We start with a 68-residue helical minibinder, set against a PadR family transcriptional regulator. Structures and binding effects alike are computed here, and none is measured.

Here is the starting design: SEAEVERFANKLRGKTPDEFLEEFEKAYRAGESGELLDFLGDNPAERKRLYEELKNNPDLRRAVVRAL

And here is the target: MTLPASPYVVLGLIAKKPGSGYDTAAFADRSVRYFWPISRTQVYSELPRLEELGWITGTLVPQDRYPDKRVYQPTPTGLRALRDWLDVPAPRQRIQDVVLRTFFGAYMSSQRLAEQLAEYRQQAEKLRAELLAIVEHLDAKGLDHSRVLTQATARYGVLQAEATIAWTTETQALLEPPQGQAG

Predicted complex (target, then binder):
Amino acid sequence: MTLPASPYVVLGLIAKKPGSGYDTAAFADRSVRYFWPISRTQVYSELPRLEELGWITGTLVPQDRYPDKRVYQPTPTGLRALRDWLDVPAPRQRIQDVVLRTFFGAYMSSQRLAEQLAEYRQQAEKLRAELLAIVEHLDAKGLDHSRVLTQATARYGVLQAEATIAWTTETQALLEPPQGQAG
Amino acid sequence: SEAEVERFANKLRGKTPDEFLEEFEKAYRAGESGELLDFLGDNPAERKRLYEELKNNPDLRRAVVRAL
Repeated sequence: MTLPASPYVVLGLIAKKPGSGYDTAAFADRSVRYFWPISRTQVYSELPRLEELGWITGTLVPQDRYPDKRVYQPTPTGLRALRDWLDVPAPRQRIQDVVLRTFFGAYMSSQRLAEQLAEYRQQAEKLRAELLAIVEHLDAKGLDHSRVLTQATARYGVLQAEATIAWTTETQALLEPPQGQAG
Repeated sequence: SEAEVERFANKLRGKTPDEFLEEFEKAYRAGESGELLDFLGDNPAERKRLYEELKNNPDLRRAVVRAL
């Protein structure tokens, strides 16, 4: 049975920065929110499931003037589950799927991450070409008010694809060992 | 700040789920400034949703209390 992404996101956050559930929810807000919106409710709701699966453990840590704090750590079983999930591309890959895997890229081989970046760049290149053809088609028909607005939406898609191509290219380059400047 | 956030979390640690809901409800009704904003972030719609979910979901209350 395939789990949704949210338990893996929470597991990855705990693996990256062990802490209480409150610490994990706060970390999510500061780190993944701009590309992967996950609510505090979702973070808290996943913790009992992750414990039941044996993917995290919560240990009570004594405090001098306060009640014990529960600190979560990933387990070896949880780390294997996270690595396995990251290594498999999402079934219908979106930009946020690739950015999430990049964010957790230390748990992936560089080769697997580079392959996913290259695959997504190729999709973006294809989409860019299709949308440019639409822009050209509308130009050839002559622009009225409706077609100008339609063309503007296609232009938005071109700009998004170009940003994706640029980002995947520069990010893939970070995964290669330093080499001579080839230009 | 992290220190301010930890202070608020410490006030809630050790409470039962019912006691936690009472403290959360009191802070929520008193307004949206200070420790509650630091605990919940700065999004009023998400704060309202969380409160309503906590009120209606005993399992969520237990999960939150356990996770502090």

On the binder's first helix, V5 leans on target Y22, E6 forms a salt bridge with target K69, and N10 hydrogen-bonds to target Q63. Binder F39 also meets target Y22, while binder E53 and L60 meet target T41. The rest of the fifth helix lies across target Y44, P48, R70 and Y72. In each trial, the swaps are made in the binder, starting from the running best.

Trial 1 is R7G+R49E+D59E. R7 grazes target Y66, and the other two have no lasting contact. We get a predicted gain, and the swaps stay. E49 brushes target S39 and T41, binder E46 gains a salt bridge to target R33, and E6 replaces V5 against target Y22. Shedding positive charge may suit this arginine-bearing surface.

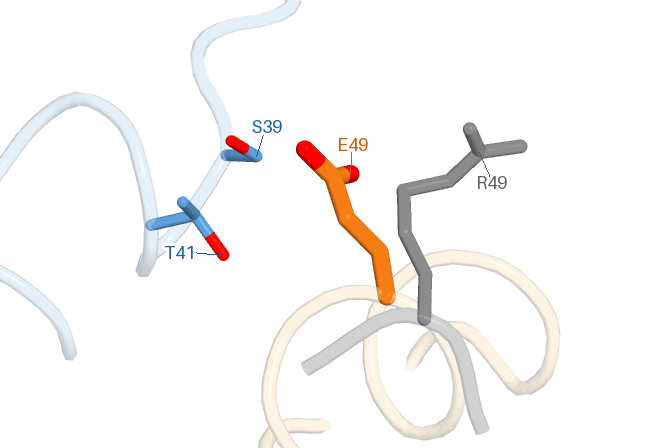
R49E beside target S39 and T41, with the old side chain gray, the new one orange and target residues blue. In every panel, a dashed line is a polar contact in that particular model; a bond that most other predictions lack is treated as absent in the text.

Trial 2 is R13E+F39V+A63G. R13, in a loop, rests on target P67 and K69; F39, in the third helix, meets target Y22 and makes a backbone hydrogen bond with target R40; A63 touches target P48. The predicted loss is large, and no reliable pose emerges. Smaller side chains at 39 and 63 may give up packing, though the charge reversal could matter too.

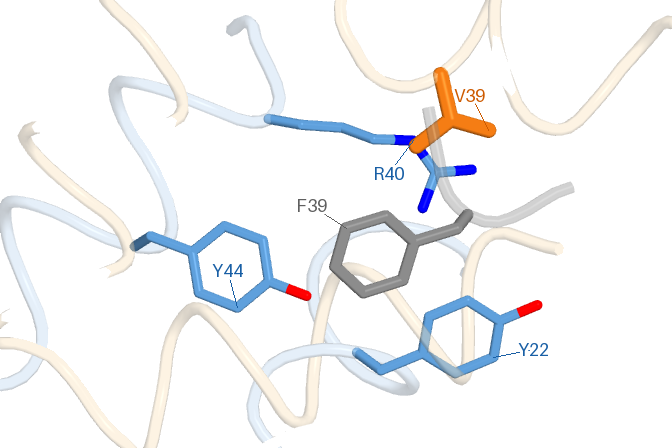
F39V, overlaid on the earlier pose, with target Y22, R40 and Y44.

Trial 3 brings E2D+D38A+L50M+N57D. E2 skims target K69, D38 has a backbone hydrogen bond with target R40, fourth-helix L50 lies against target R40 and T41, and N57 has no steady partner. This is a predicted gain, so we carry it forward. M50 keeps leucine's partners, A38 only brushes the target, and D2 and D57 make no lasting contact. Target T41 regains a hydrogen bond from binder E53 and packing from binder L60, which may explain the improvement.

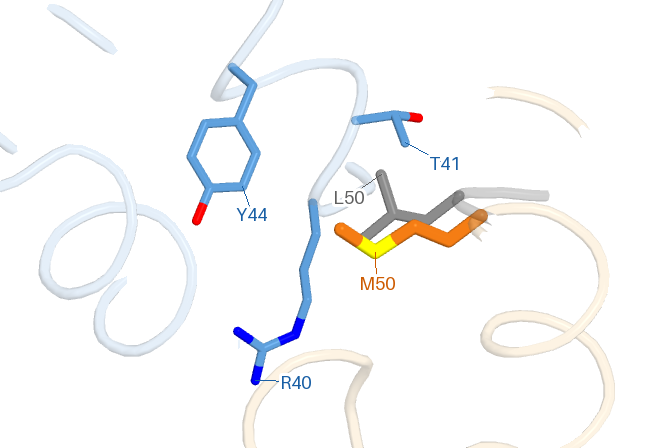
L50M with target R40, T41 and Y44.

In trial 4 we have A38I+A67D. A38 lightly touches target Y22 and R40, while A67 nestles against target Y44 and Y72 and bonds backbone to backbone with target G21. A large predicted loss follows, with the binder's placement uncertain. Such a close aromatic site probably accommodates a charge poorly, although I38 may contribute.

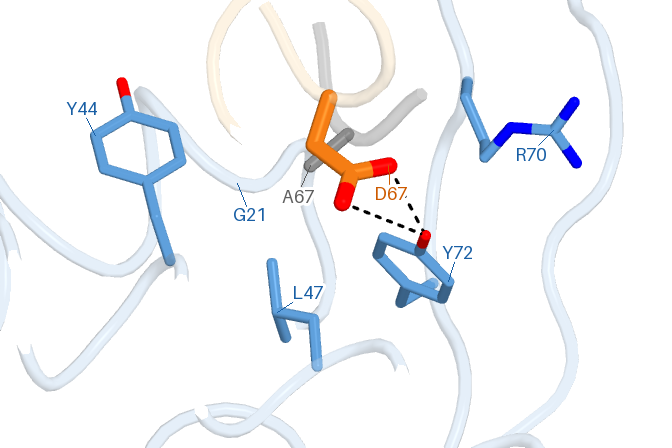
A67D among target G21, Y44, L47, R70 and Y72.

Trial 5 pairs N10L+F39E. N10 hydrogen-bonds to target Q63 and rests on target Y66; F39 lies against target Y22. The result is a large predicted loss, without a dependable pose. Leucine's side chain cannot hydrogen-bond and glutamate is a poor substitute for a nonpolar ring, so either could be responsible.

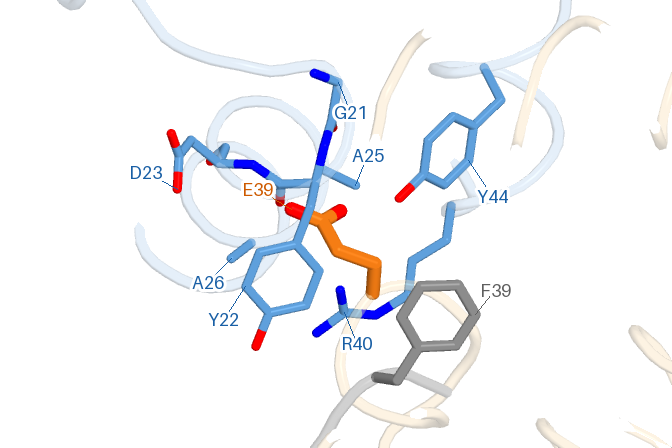
F39E on the earlier pose, near target Y22, D23, R40 and Y44.

Trial 6, V5A+A9M, sits in the first helix. V5 by now has no steady contact, and A9 touches target Y22. Here we see a predicted gain, giving a new running best. A5 and M9 both meet that tyrosine, while binder E6 leaves it. Binder D2 now packs against it, hydrogen-bonds to it and forms a salt bridge with target R30. Less bulk at 5 and more reach at 9 plausibly let the helix settle around the ring.

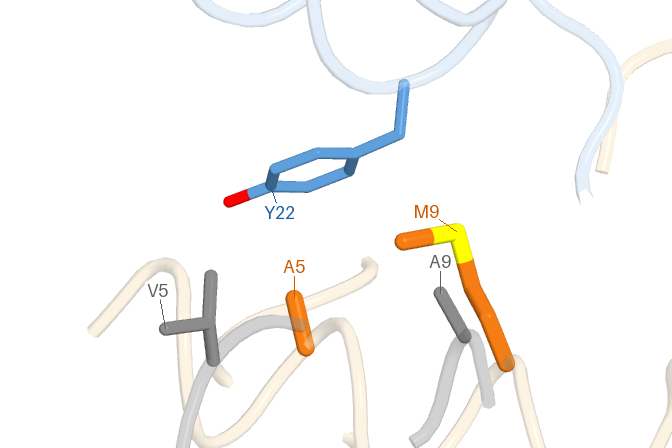
V5A+A9M around target Y22.

Trial 7 is E46L+R66A. E46 pairs with target R33. R66 forms a salt bridge with target E51, and meets target R70 through packing and a backbone hydrogen bond. The pair brings a large predicted loss. L46 finds no stable partner, and A66 merely grazes target R70 and Y72. Losing these salt bridges is the likely cost, though we cannot apportion it.

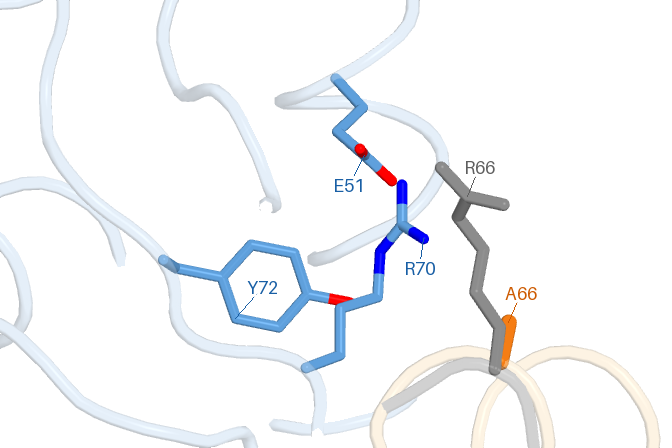
R66A with target E51, R70 and Y72.

Trial 8 combines E6M+L60I+V64I+R66Y. E6 and R66 form salt bridges with target K69 and E51, while L60 and V64 rest on target T41 and Y44. We get a large predicted loss and no trustworthy pose. Again salt-bridging side chains are removed, and the isoleucines might also disturb the fifth helix's fit.

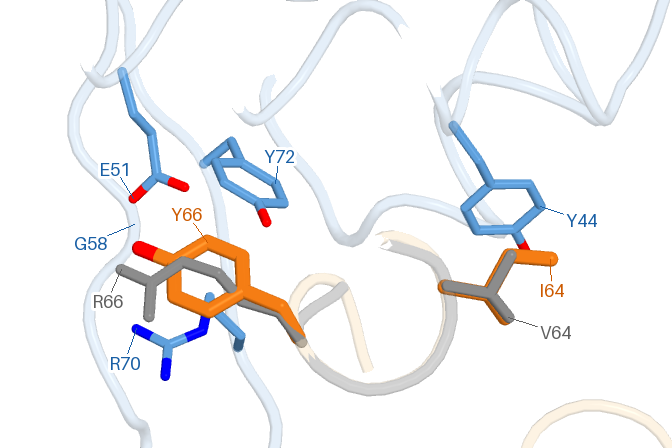
V64I+R66Y on the earlier pose, near target Y44, E51, R70 and Y72.

Trial 9 is S1V+A5I. S1, at the chain's tip, brushes target Y22, and A5 sits against it. The predicted loss is large. Both new side chains contact the ring, and binder D42 gains a salt bridge to target R33, but D2 loses its hold on target Y22 and R30. Extra bulk seems to displace useful polar contacts.

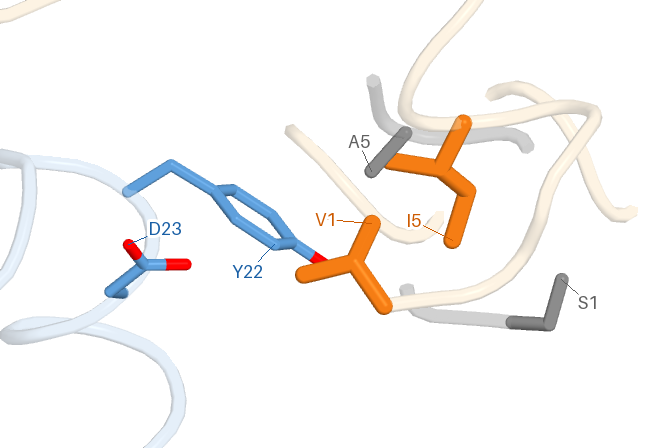
S1V+A5I beside target Y22 and D23.

For trial 10, take A5L+E6D+F39K. A5 touches target Y22, E6 pairs with target K69, and F39 now spans target Y22 and Y44. Together they give a large predicted loss, leaving the pose unresolved. Lysine may sit poorly between the rings, leucine may crowd the helix, and aspartate may fall short of its partner.

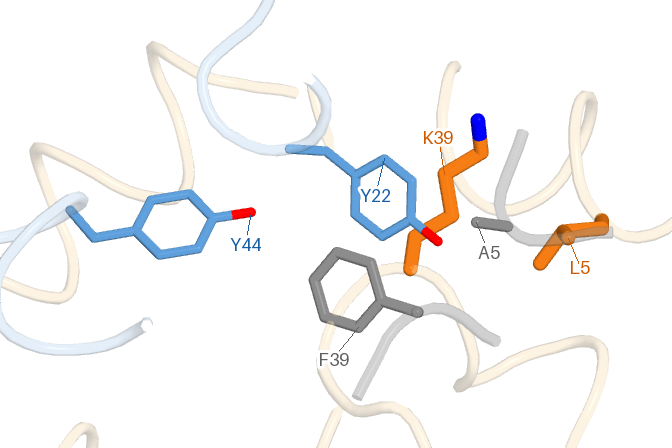
A5L+F39K with target Y22 and Y44.

Trial 11 is R13D+A63F. R13 lies along target P67 and K69, and fifth-helix A63 faces target P48. It comes out as a large predicted loss, with no clear placement. Phenylalanine may be too big for alanine's space, and aspartate lacks arginine's long packing surface.

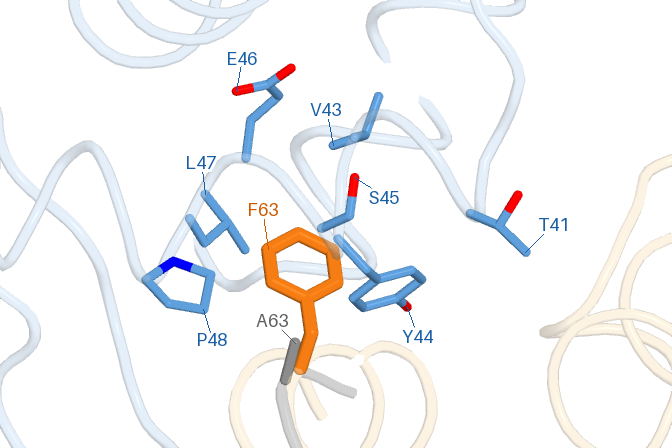
A63F on the earlier pose, near target Y44, S45, L47 and P48.

Trial 12 makes N10T+V64Y+A67H. N10 meets target Q63 and Y66, V64 touches target Y44, and A67 sits against target G21, Y44 and Y72. The outcome is a large predicted loss. Without a reliable pose, we can only suspect that the new rings hold the fifth helix off the surface.

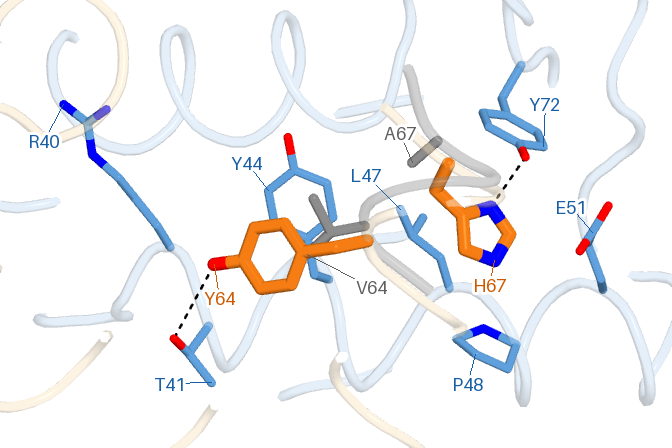
V64Y+A67H near target Y44, L47, P48 and Y72.

Trial 13 is S1Y+R13Y. S1 skims target Y22; R13 rests on target P67 and K69, despite sharing the lysine's charge. We see a large predicted loss. Y1 has no lasting contact, Y13 shifts to target Y66 and P67, and binder D2 lets go of target Y22 and R30. The trouble could lie at either end of the first helix.

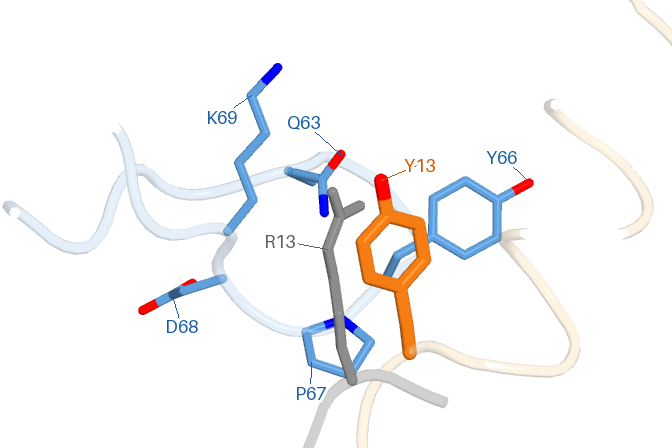
R13Y with target Y66, P67 and K69.

Trial 14 tries R13A+L60Q, where R13 contacts target P67 and K69, and L60 covers target T41. The predicted loss is large, and the binder has no convincing position. Shortening one side chain and making the other polar probably weakens packing.

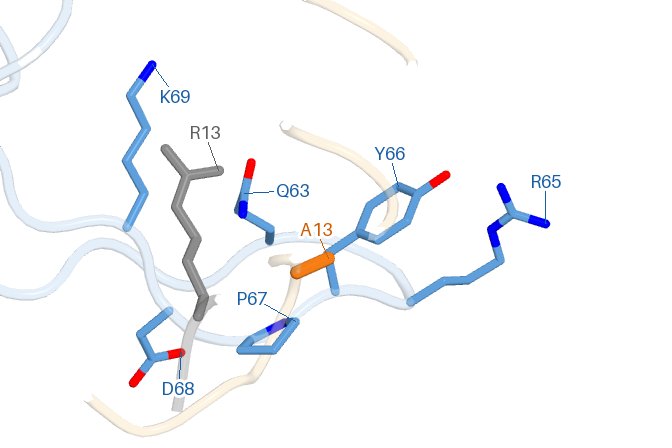
R13A on the earlier pose, near target Y66, P67 and K69.

Trial 15 is N10Q+M50D+D57N. N10 meets target Q63 and Y66, M50 stretches over target R40, T41 and Y44, and loop residue D57 has no steady contact. This gives a predicted loss, though not a large one. Q10 preserves asparagine's contacts. D50 hydrogen-bonds to target T41 but gives up R40 and Y44. Binder D2 also loses target Y22, and E6 its salt bridge. The new contacts apparently cannot repay those losses.

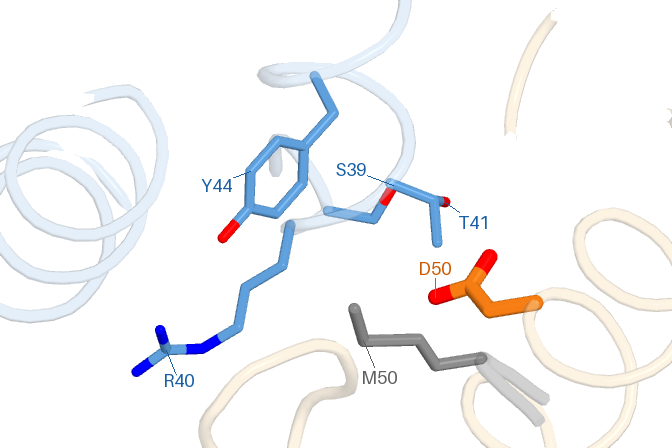
M50D with target S39, R40, T41 and Y44.

Trial 16 brings E6Q+M9Y+G41Y+L68E. E6 pairs with target K69, M9 leans on target Y22, loop residue G41 grazes target R40, and terminal L68 bonds backbone to backbone with target R70. A large predicted loss results, with no settled pose. Crowding by the tyrosines or neutralizing E6 could explain it, but we have no contacts to tell us.

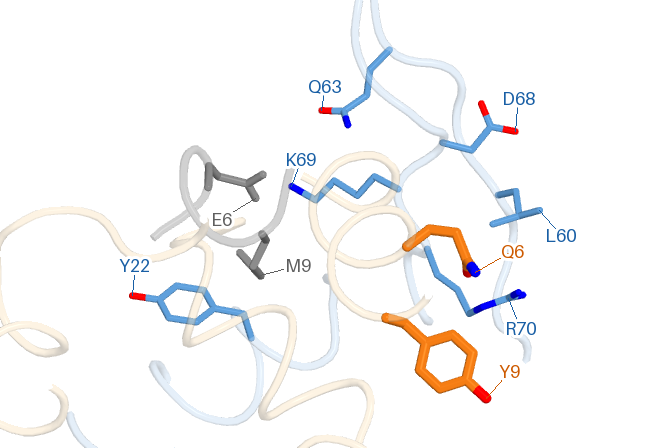
E6Q+M9Y on the earlier pose, near target Y22, Q63 and K69.

Trial 17 is R13Y+E53Q+L60K. R13 lies on target P67 and K69, while E53 and L60 both touch target T41, E53 with a hydrogen bond. We get a large predicted loss and an uncertain pose. Making the binder more positive near target R40 may be unfavorable, although Y13 could also contribute.

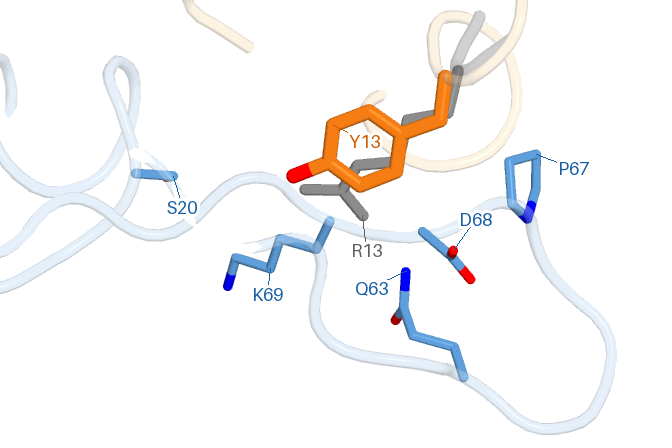
R13Y near target Q63, P67 and K69.

So the overall best comes from trial 6, a large predicted gain over the start. It carries R7G+R49E+D59E, E2D+D38A+L50M+N57D and V5A+A9M.

Its sequence is: SDAEAEGFMNKLRGKTPDEFLEEFEKAYRAGESGELLAFLGDNPAERKEMYEELKNDPELRRAVVRAL

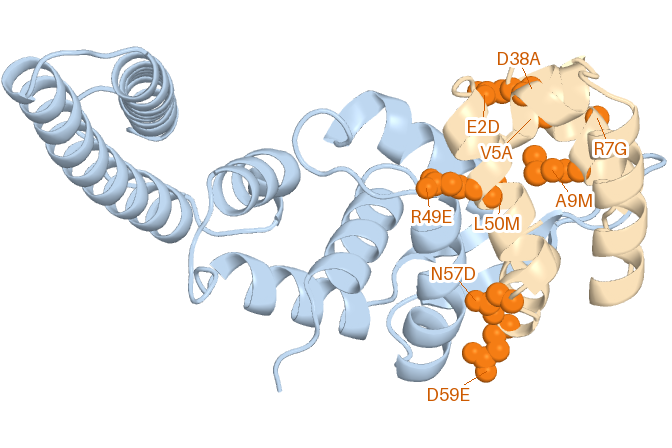
The final complex, with the target pale blue, the binder pale orange and side chains changed from the start as orange spheres.

What does this target want? Every trial changes several residues, so individual preferences are inferences. Around target Y22, the predictions favor a small A5, a flexible nonpolar M9 and an aromatic F39, with D2 supplying a hydrogen bond. Across target T41 and Y44, they favor nonpolar binder residues M50, L60 and V64 alongside hydrogen-bonding E53. They favor alanine at binder positions 63 and 67, where the fifth helix comes close and the binder's tail bonds to the backbone of target G21 and R70.

Around that core, the predictions favor matched charges: binder D2, E6 and E46 opposite target R30, K69 and R33, and binder R66 opposite target E51. Binder N10 offers target Q63 an amide, and R13 lays a long side chain on target P67. What they disfavor is removing those salt bridges, putting charge at binder positions 39, 50, 60 or 67, and adding bulk at 1, 5, 63, 64 or 67.